# Editing a minibinder against Arabidopsis glutathione S-transferase U21

The target is glutathione S-transferase U21 from Arabidopsis thaliana.

Target sequence: MAAEVILLGFWPSMFGMRTMIALEEKGVKYEYREEDVINNKSPLLLEMNPIHKTIPVLIHNGKPVLESLIQIQYIDEVWSDNNSFLPSDPYHRAQALFWADFIDKKEQLYVCGRKTWATKGEELEAANKEFIEILKTLQCELGEKPYFGGDKFGFVDIVLIGFYSWFPAYQKFGNFSIEPECLKLIAWGKRCMQRESVAKALPDSEKVVGYVLQLKKLYGIE

Starting binder sequence: MSRIERVLSQLPPEDREENLRIADEVFAEVFRRNGGDNASPAVRREAVDKALSRFAGKLMDKTFR

Backbone model:
């Protein structure tokens, strides 16, 4: 019998980490399948996401849910009994959605992070500075709260925390430091890592560093 | 161009044509920004570095999201 919930993922993807954390926080039983998205995408991945042909793909009773931000919301709605990720209040819900949009679309934190190891010179220096400025803005939103969701781990925390596993790689290859300007955000990252869901989903940062070295060698970036 | 050719030879054949097009676009952009200079070692190094960065970016966009 096929599993009710299947997650197609790729271990270094902070987007796939979002969906895994959401499932773990809800206590949902699921089958995780690692995809070799670089060399050999599975027939199932191509069938379930023919438009973008990438991960994460959440398969619920044989039906695909695509895009990590949509998947988190879907999980929150389907398994809604407790531990809601998004606030019920419309204004606070809109604020949470704004910050996810800020991270992914407006500032493109992912692209900025990639540039810290994939570029050099003036472009690298600009990427390092922009990365820090984005994190400082997020740190201001965190404020004195233990989580972006306030007293409880919530939607924006799920969206952001996967990037924490990449910070050592960004710092190493970009030759800059995050913590001096982002003390509260680092404390937040450590706090999130105390959650079983986060500890399970995030790779060891040393593994991420090794992966980036592998990518740099493949693409001749030095 | 030997750095670009070395990297392309290590990639799946289906990615090579797209990455060659990316390299052409990047080279044109860099040369134009430098007044049409396509001969100085510094300008050519910039073009190669940017092209390789774009190759890696394309892979990341296809695999992480």
């Amino acid at each position: 019998m096929a599993a009710e919930v299947i997650l197609l993922g790729f271990w270094p993807s902070m987007f796939g980490m979002r969906t895994m954390i959401a499932l773990e926080e809800k206590g949902v039983k699921y089958e995780y399948r690692e995809e070799d998205v670089i060399n050999n995408k599975s027939p199932l991945l191509l069938e379930m996401n023919p438009i973008h042909k990438t991960i994460p793909v959440l398969i619920h009773n044989g039906k695909p849910v695509l895009e990590s931000l949509i998947q988190i919301q879907y999980i929150d709605e389907v398994w809604s009994d407790n531990n809601s990720f998004l606030p019920s209040d419309p204004y606070h819900r809109a604020q949470a959605l704004f910050w996810a949009d800020f991270i992914d679309k407006k500032e493109q934190l992912y692209v900025c992070g990639r540039k810290t190891w994939a570029t050099k010179g003036e472009e690298l220096e600009a990427a390092n500075k922009e990365f820090i400025e984005i994190l400082k803005t997020l740190q201001c939103e965190l404020g004195e709260k233990p989580y972006f969701g306030g007293d409880k781990f919530g939607f924006v925390d799920i969206v952001l925390i996967g990037f924490y596993s990449w910070f050592p790689a960004y710092q190493k290859f970009g030759n800059f430091s995050i913590e001096p300007e982002c003390l509260k955000l680092i404390a937040w990252g450590k706090r999130c890592m105390q959650r079983e869901s986060v500890a399970k989903a995030l790779p060891d940062s040393e593994k991420v560093v090794g992966y980036v070295l592998q990518l740099k060698k493949l693409y001749g970036i030095e | 161009m030997s750095r670009i050719e070395r990297v392309l030879s290590q990639l799946p054949p289906e990615d090579r044509e797209e990455n060659l097009r990316i390299a052409d676009e990047v080279f044109a952009e860099v040369f134009r920004r430098n007044g049409g200079d396509n001969a100085s070692p510094a300008v050519r190094r910039e073009a190669v570095d940017k092209a390789l960065s774009r190759f890696a970016g394309k892979l990341m966009d296809k695999t992480f999201r």

All structures and binding effects here come from computation, not from experiment.

## 1. Lys50Ile

The starting binder is the first template, and Lys50Ile, in its third helix, leaves predicted binding unchanged. Lysine forms a salt bridge with target Glu123, whereas isoleucine finds no lasting partner, so this bridge appears dispensable. The edit is not kept.

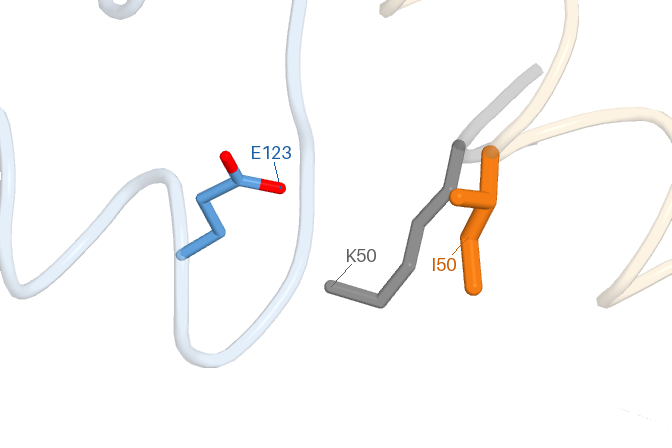
Lys50Ile beside target Glu123, with the old side chain gray, the new one orange and the target blue. Throughout, dashed lines are the polar contacts of just the one model drawn; some don't hold up in repeat predictions, and the text doesn't count them.

## 2. Val30Ala

Val30Ala, in helix 2, is predicted to stabilize the complex. Neither side chain holds a contact with the target, so the effect is presumably indirect. Elsewhere, binder Pro12, Met60 and Arg65 gain contacts with target Asn39, Tyr219 and Asp104, respectively, while binder Leu11 and Phe55 leave Tyr219. This candidate becomes the template.

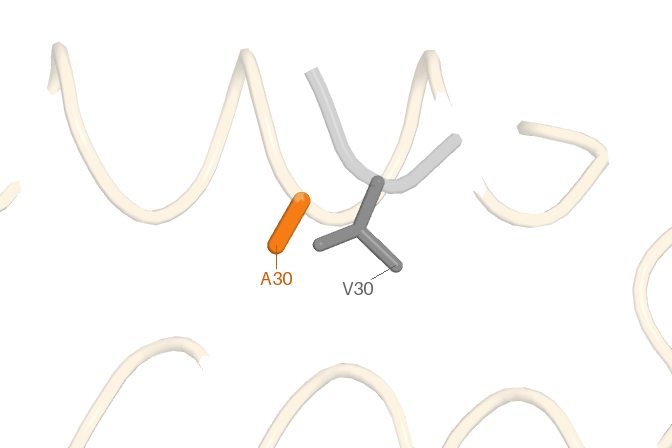
Val30Ala, with the old binder laid onto the new pose and no target residue nearby.

## 3. Pro12Leu/Asn19Phe/Phe64Met

With Pro12Leu/Asn19Phe/Phe64Met, predicted binding is about the same. Binder loop position 12 loses its packing against target Ile38 and Asn39, and position 19, in helix 2, stays unengaged. In helix 3, Met64 keeps much of phenylalanine's largely aromatic pocket, trading target Phe15 and Tyr211 for Trp166 and a backbone hydrogen bond to Ser13. Gains and losses may cancel, and the template stands.

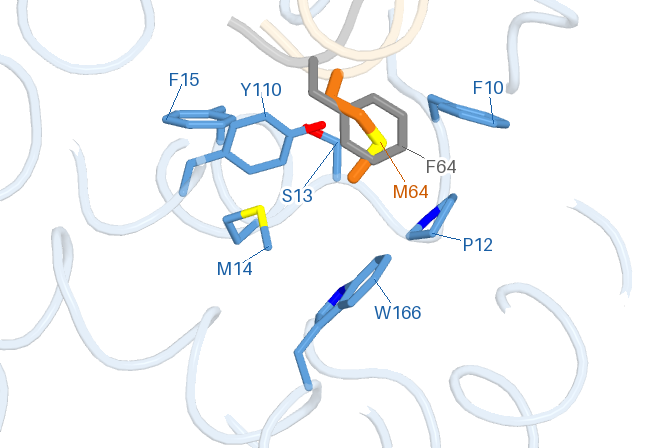
Phe64Met among target residues including Phe10, Phe15, Tyr110 and Trp166.

## 4. Arg54Lys

Arg54Lys, in helix 3, is expected to leave affinity as it is. The positive charge is preserved, and neither residue has a steady target partner in this template, so there seems little to lose. Arginine stays.

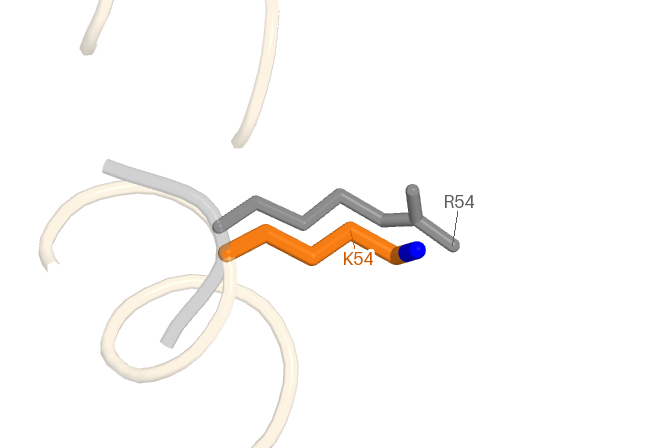
Arg54Lys, with no target residue close enough to draw.

## 5. Leu59His/Thr63Ile/Phe64Met

Leu59His/Thr63Ile/Phe64Met, all in helix 3, greatly improves predicted binding. Binder His59 packs against target Tyr219 as leucine does, but its polar ring adds a hydrogen bond. Ile63 preserves threonine's packing with target Val37 and Ile38 and its backbone bond to Thr54, while presenting a more hydrophobic surface. Binder Met64 lies against target Phe10, Ser13, Tyr110 and Trp166. This comparison cannot divide the credit, and all three edits enter the template.

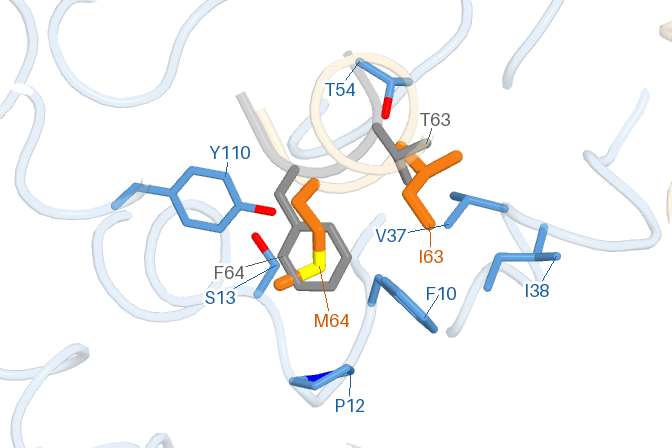
Phe64Met and Thr63Ile near target residues including Phe10, Val37, Ile38 and Tyr110.

## 6. Val43Ala

Val43Ala makes no appreciable difference to predicted binding. This helix 3 position has no steady target contact with either side chain. Binder Met60 and Asp61 pick up contacts with target Tyr110 as Met60 leaves target Arg114, apparently an even trade. Valine is retained.

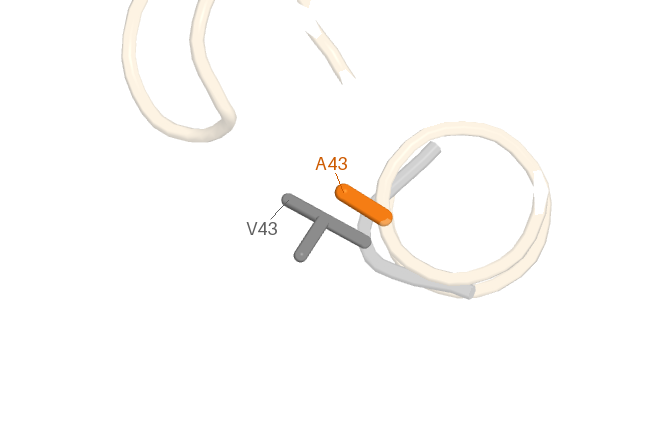
Val43Ala, with no target residue in range.

## 7. Asp37Pro

The loop edit Asp37Pro leaves the candidate about as likely to bind, by the model. Proline removes a charge and restricts the backbone, but neither residue engages the target. A new salt bridge from binder Arg54 to target Glu123 brings no net advantage, and the template stays.

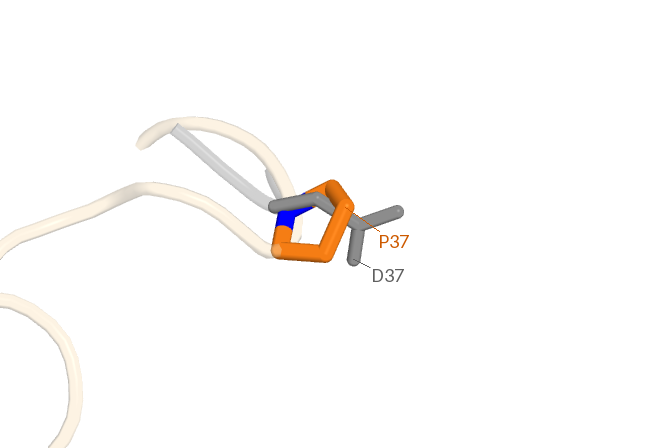
Asp37Pro, with no target residue nearby.

## 8. Asn38Gly

Predicted binding is unchanged by Asn38Gly, in the same loop. Neither residue makes a lasting contact, while binder Arg65 exchanges packing with target Phe15 for a hydrogen bond to His52. The loop seems to tolerate both stiffening and loosening. The edit is set aside.

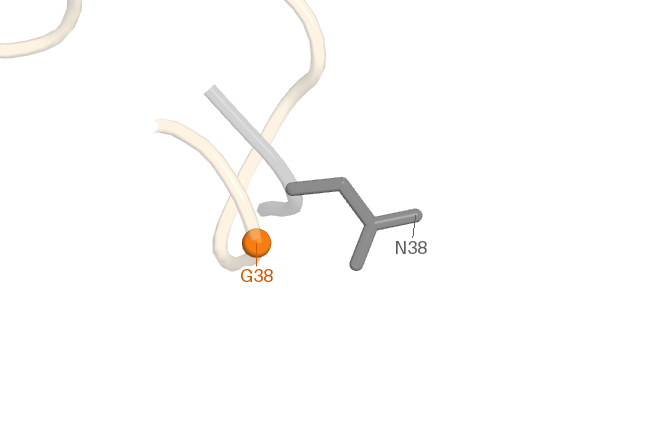
Asn38Gly, with no target residue close enough to show.

## 9. Gly57Asn

Gly57Asn, in helix 3, is predicted to destabilize the complex severely. Glycine only grazes target Arg114, whereas asparagine packs against it and forms hydrogen bonds. However, the backbones of binder Lys62 and Ile63 lose their bonds to target Thr54, and binder Asp49 stops packing against target Lys120. The new local contacts may come at the cost of the helix's wider fit. Glycine stays.

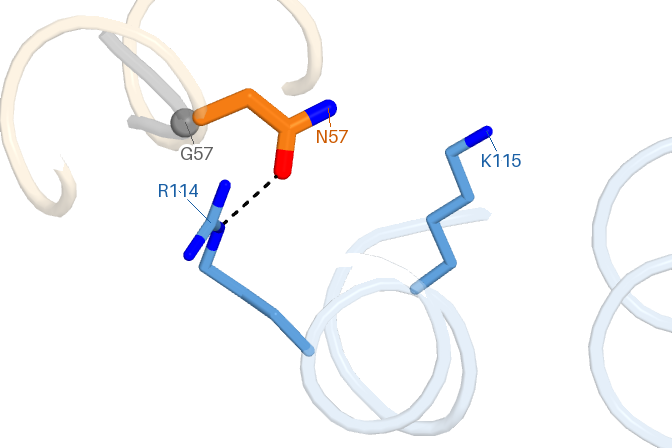
Gly57Asn beside target Arg114 and Lys115.

## 10. Ile63Trp

Ile63Trp, near the end of helix 3, has little effect on expected affinity. Tryptophan keeps the contacts with target Val37, Ile38 and Thr54 and also reaches Phe10 and Leu215. That extra packing may be offset as binder Pro12 leaves target Ile38 and binder Asp49 approaches the like-charged target Glu222. The template keeps isoleucine.

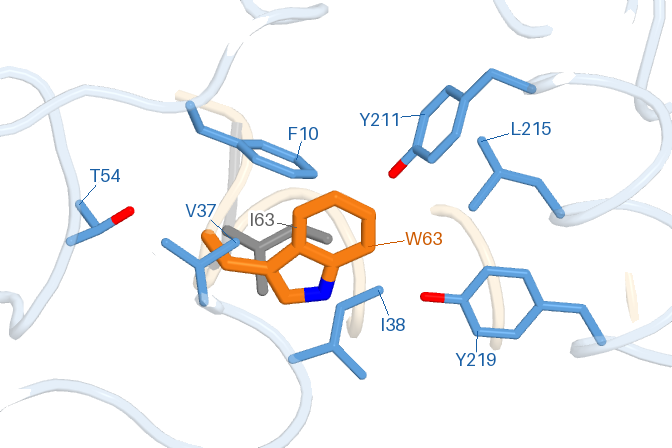
Ile63Trp among target residues including Phe10, Val37, Ile38 and Leu215.

## 11. Ile63Tyr

Ile63Tyr is expected to enhance affinity slightly. Tyrosine gives up packing with target Val37 and Ile38, but its backbone bonds to Lys41 as well as Thr54. Binder Met64 leaves target Phe10 and Ser13 and takes over the vacated hydrophobic patch. The small gain may reflect this exchange of roles, and the candidate becomes the template.

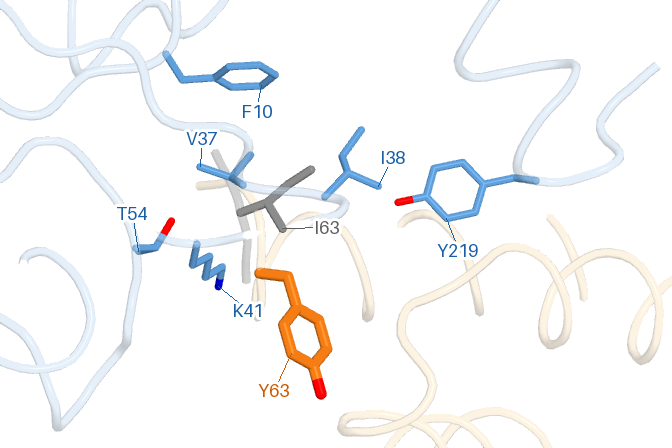
Ile63Tyr with target residues including Val37, Ile38, Lys41 and Thr54.

## 12. Arg54Asn/Met64Tyr/Arg65Asn

The Arg54Asn/Met64Tyr/Arg65Asn candidate is far less likely to bind, by the model. Neutral Asn54 loses the salt bridge that the template's arginine now makes with target Glu123. Tyr64 reaches target Phe10 and Phe15 and bonds to Tyr211. At the binder's terminus, Asn65 replaces packing against target Phe15 and Tyr110 with hydrogen bonds to Ile55, Glu67 and Ser68. These polar contacts may not repay the cost of displacing water, though no single edit can be blamed. None is kept.

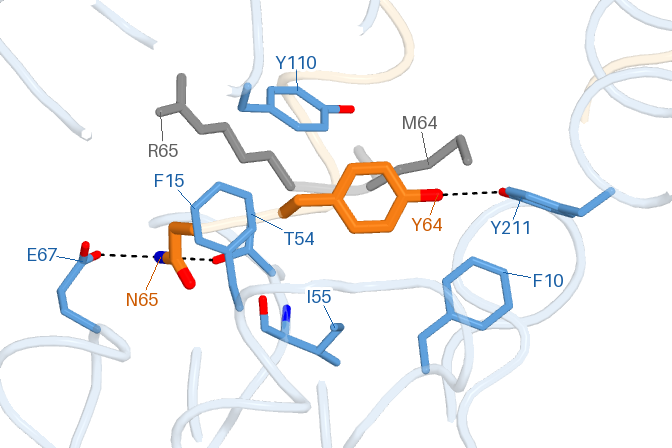
Met64Tyr and Arg65Asn near target Phe15, Glu67, Tyr110 and Tyr211, with the old binder laid onto the new pose.

## 13. Arg54Lys/Gly57Glu/Asp61Glu

Together, the helix 3 edits Arg54Lys/Gly57Glu/Asp61Glu leave predicted binding unchanged. Lys54 loses the bridge to target Glu123, while the bridge to target Arg114 passes from binder position 61 to Glu57. Position 57 can thus accept a side chain in this setting, so size alone is unlikely to explain the asparagine result. The template stands.

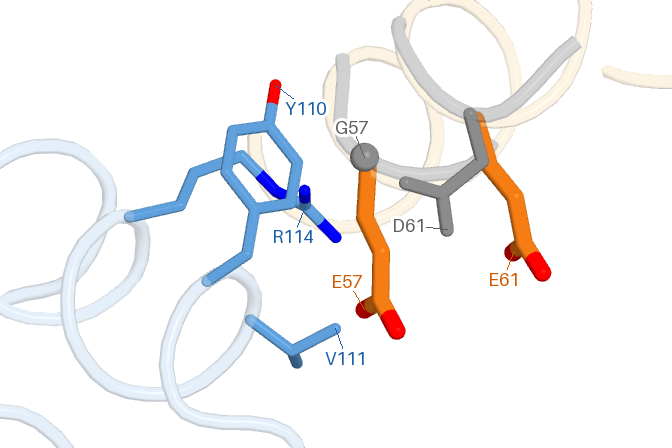
Gly57Glu and Asp61Glu beside target Tyr110, Val111 and Arg114.

## 14. Arg3Lys

Arg3Lys, in helix 1, reduces predicted binding. Arginine both bonds to the backbone of target Gly220 and pairs with Glu222, while lysine merely brushes Gly220. Charge alone seems insufficient, probably because arginine's broad guanidinium group is better able to serve both partners. Arg3 is retained.

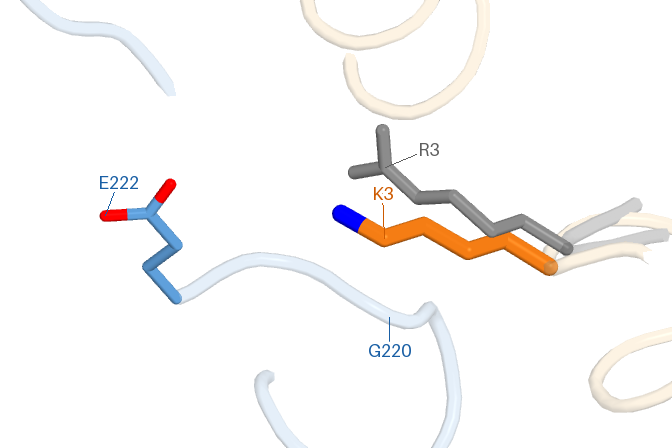
Arg3Lys beside target Gly220 and Glu222.

## 15. Arg54Lys

Made alone on the present template, Arg54Lys is predicted to destabilize the complex. Unlike in candidate 4, arginine has a salt bridge with target Glu123 to lose, and the shorter lysine does not maintain it. Binder Tyr63 also loses its bond to target Lys41. The cost of an edit evidently depends on its setting, and this one is dropped.

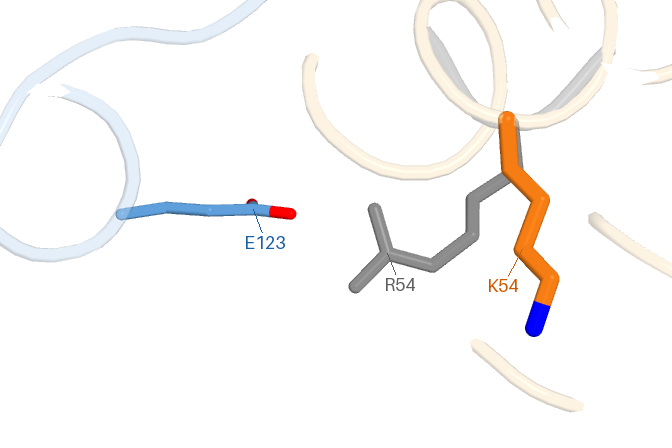
Arg54Lys beside target Glu123.

## 16. His59Ile

His59Ile, in helix 3, is expected to reduce affinity sharply. Isoleucine still touches target Tyr219, but its side chain cannot form the hydrogen bond, and contacts with target Gly220, Leu218 and Lys120 lapse elsewhere. Leucine also lacks that bond, which suggests that histidine contributes to the gain in candidate 5. His59 stays.

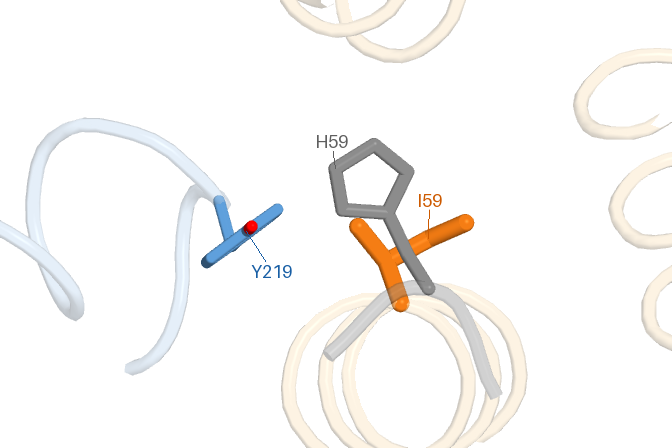
His59Ile against target Tyr219.

## 17. Met60Gln

Predicted binding is reduced by Met60Gln, at the next position along the helix. Glutamine preserves packing with target Arg114, Trp117 and Tyr219 and adds hydrogen bonds to Tyr110 and Tyr219. This largely aromatic site probably suits a nonpolar thioether better than an amide that must shed water. The template keeps methionine.

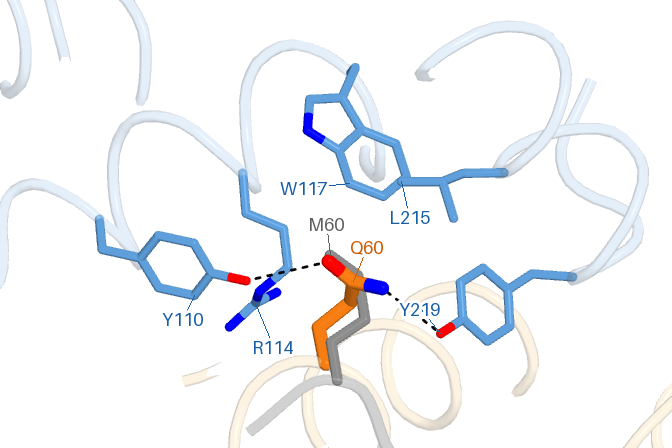
Met60Gln among target Tyr110, Arg114, Trp117, Leu215 and Tyr219.

## 18. Ala56Phe/His59Phe/Met60Phe

Ala56Phe/His59Phe/Met60Phe makes binding far less likely, by the model. In the template, all three helix 3 residues meet target Tyr219. The candidate cannot be placed reliably, so its contacts are unknown. Three phenyl rings may overcrowd this face, and histidine's hydrogen-bonding group is removed. The edits are not adopted.

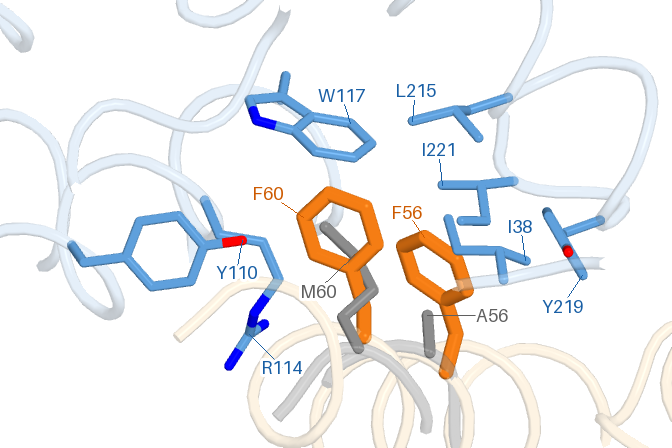
Met60Phe and Ala56Phe with target residues including Tyr110, Trp117 and Tyr219.

## 19. Gln10Tyr

Gln10Tyr, in helix 1, is expected to reduce affinity. Both side chains rest against target Leu218, so the local contacts do not explain the result. Farther away, binder Tyr63 loses its bond to target Lys41, and binder Arg65 leaves target Tyr110. Glutamine stays.

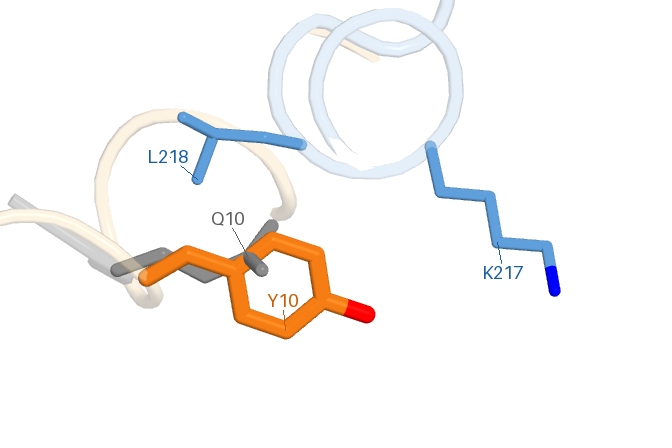
Gln10Tyr beside target Lys217 and Leu218.

## The final design and what the target favors

Candidate 11 is the best overall. It carries Val30Ala/Leu59His/Thr63Tyr/Phe64Met and is predicted to bind far better than the starting binder, with a confidently modelled interface.

Final sequence: MSRIERVLSQLPPEDREENLRIADEVFAEAFRRNGGDNASPAVRREAVDKALSRFAGKHMDKYMR

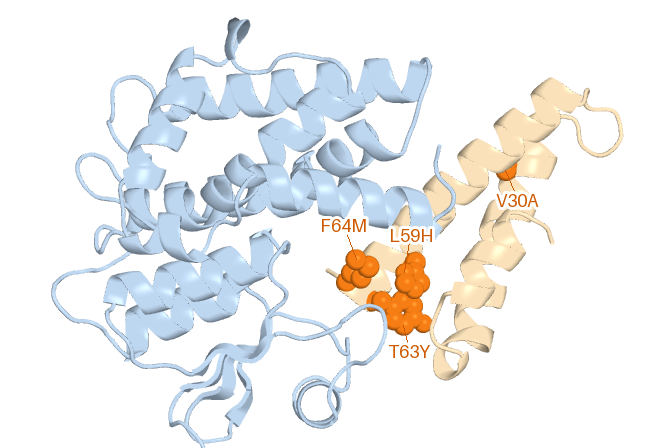
The final complex, with the target pale blue, the binder pale orange and side chains that differ from the start as orange spheres.

The predictions favor a binder that fits closely around target Tyr219, using Val7, Phe55, a small Ala56 and a histidine at 59 that both packs and hydrogen-bonds. Beside them, flexible, nonpolar Met60 also reaches target Arg114 and Trp117. At the binder's end, Tyr63 offers backbone bonds to target Lys41 and Thr54, Met64 covers target Val37 and Ile38, and Arg65 lies against target Phe15 and Tyr110.

Arginine is preferred to lysine at binder positions 3 and 54, where it pairs with target Glu222 and Glu123, and an acidic side chain at 61 or 57 complements target Arg114. Away from the interface, alanine is favored at binder position 30, while 37, 38 and 43 tolerate the edits tried.

The predictions disfavor an aliphatic residue at binder position 59, glutamine at 60, asparagine at 57, tyrosine at 10, phenylalanines at 56, 59 and 60 together, and the combination Arg54Asn/Met64Tyr/Arg65Asn. Added hydrogen bonds appear to help only where they suit the local chemistry and preserve the wider fit.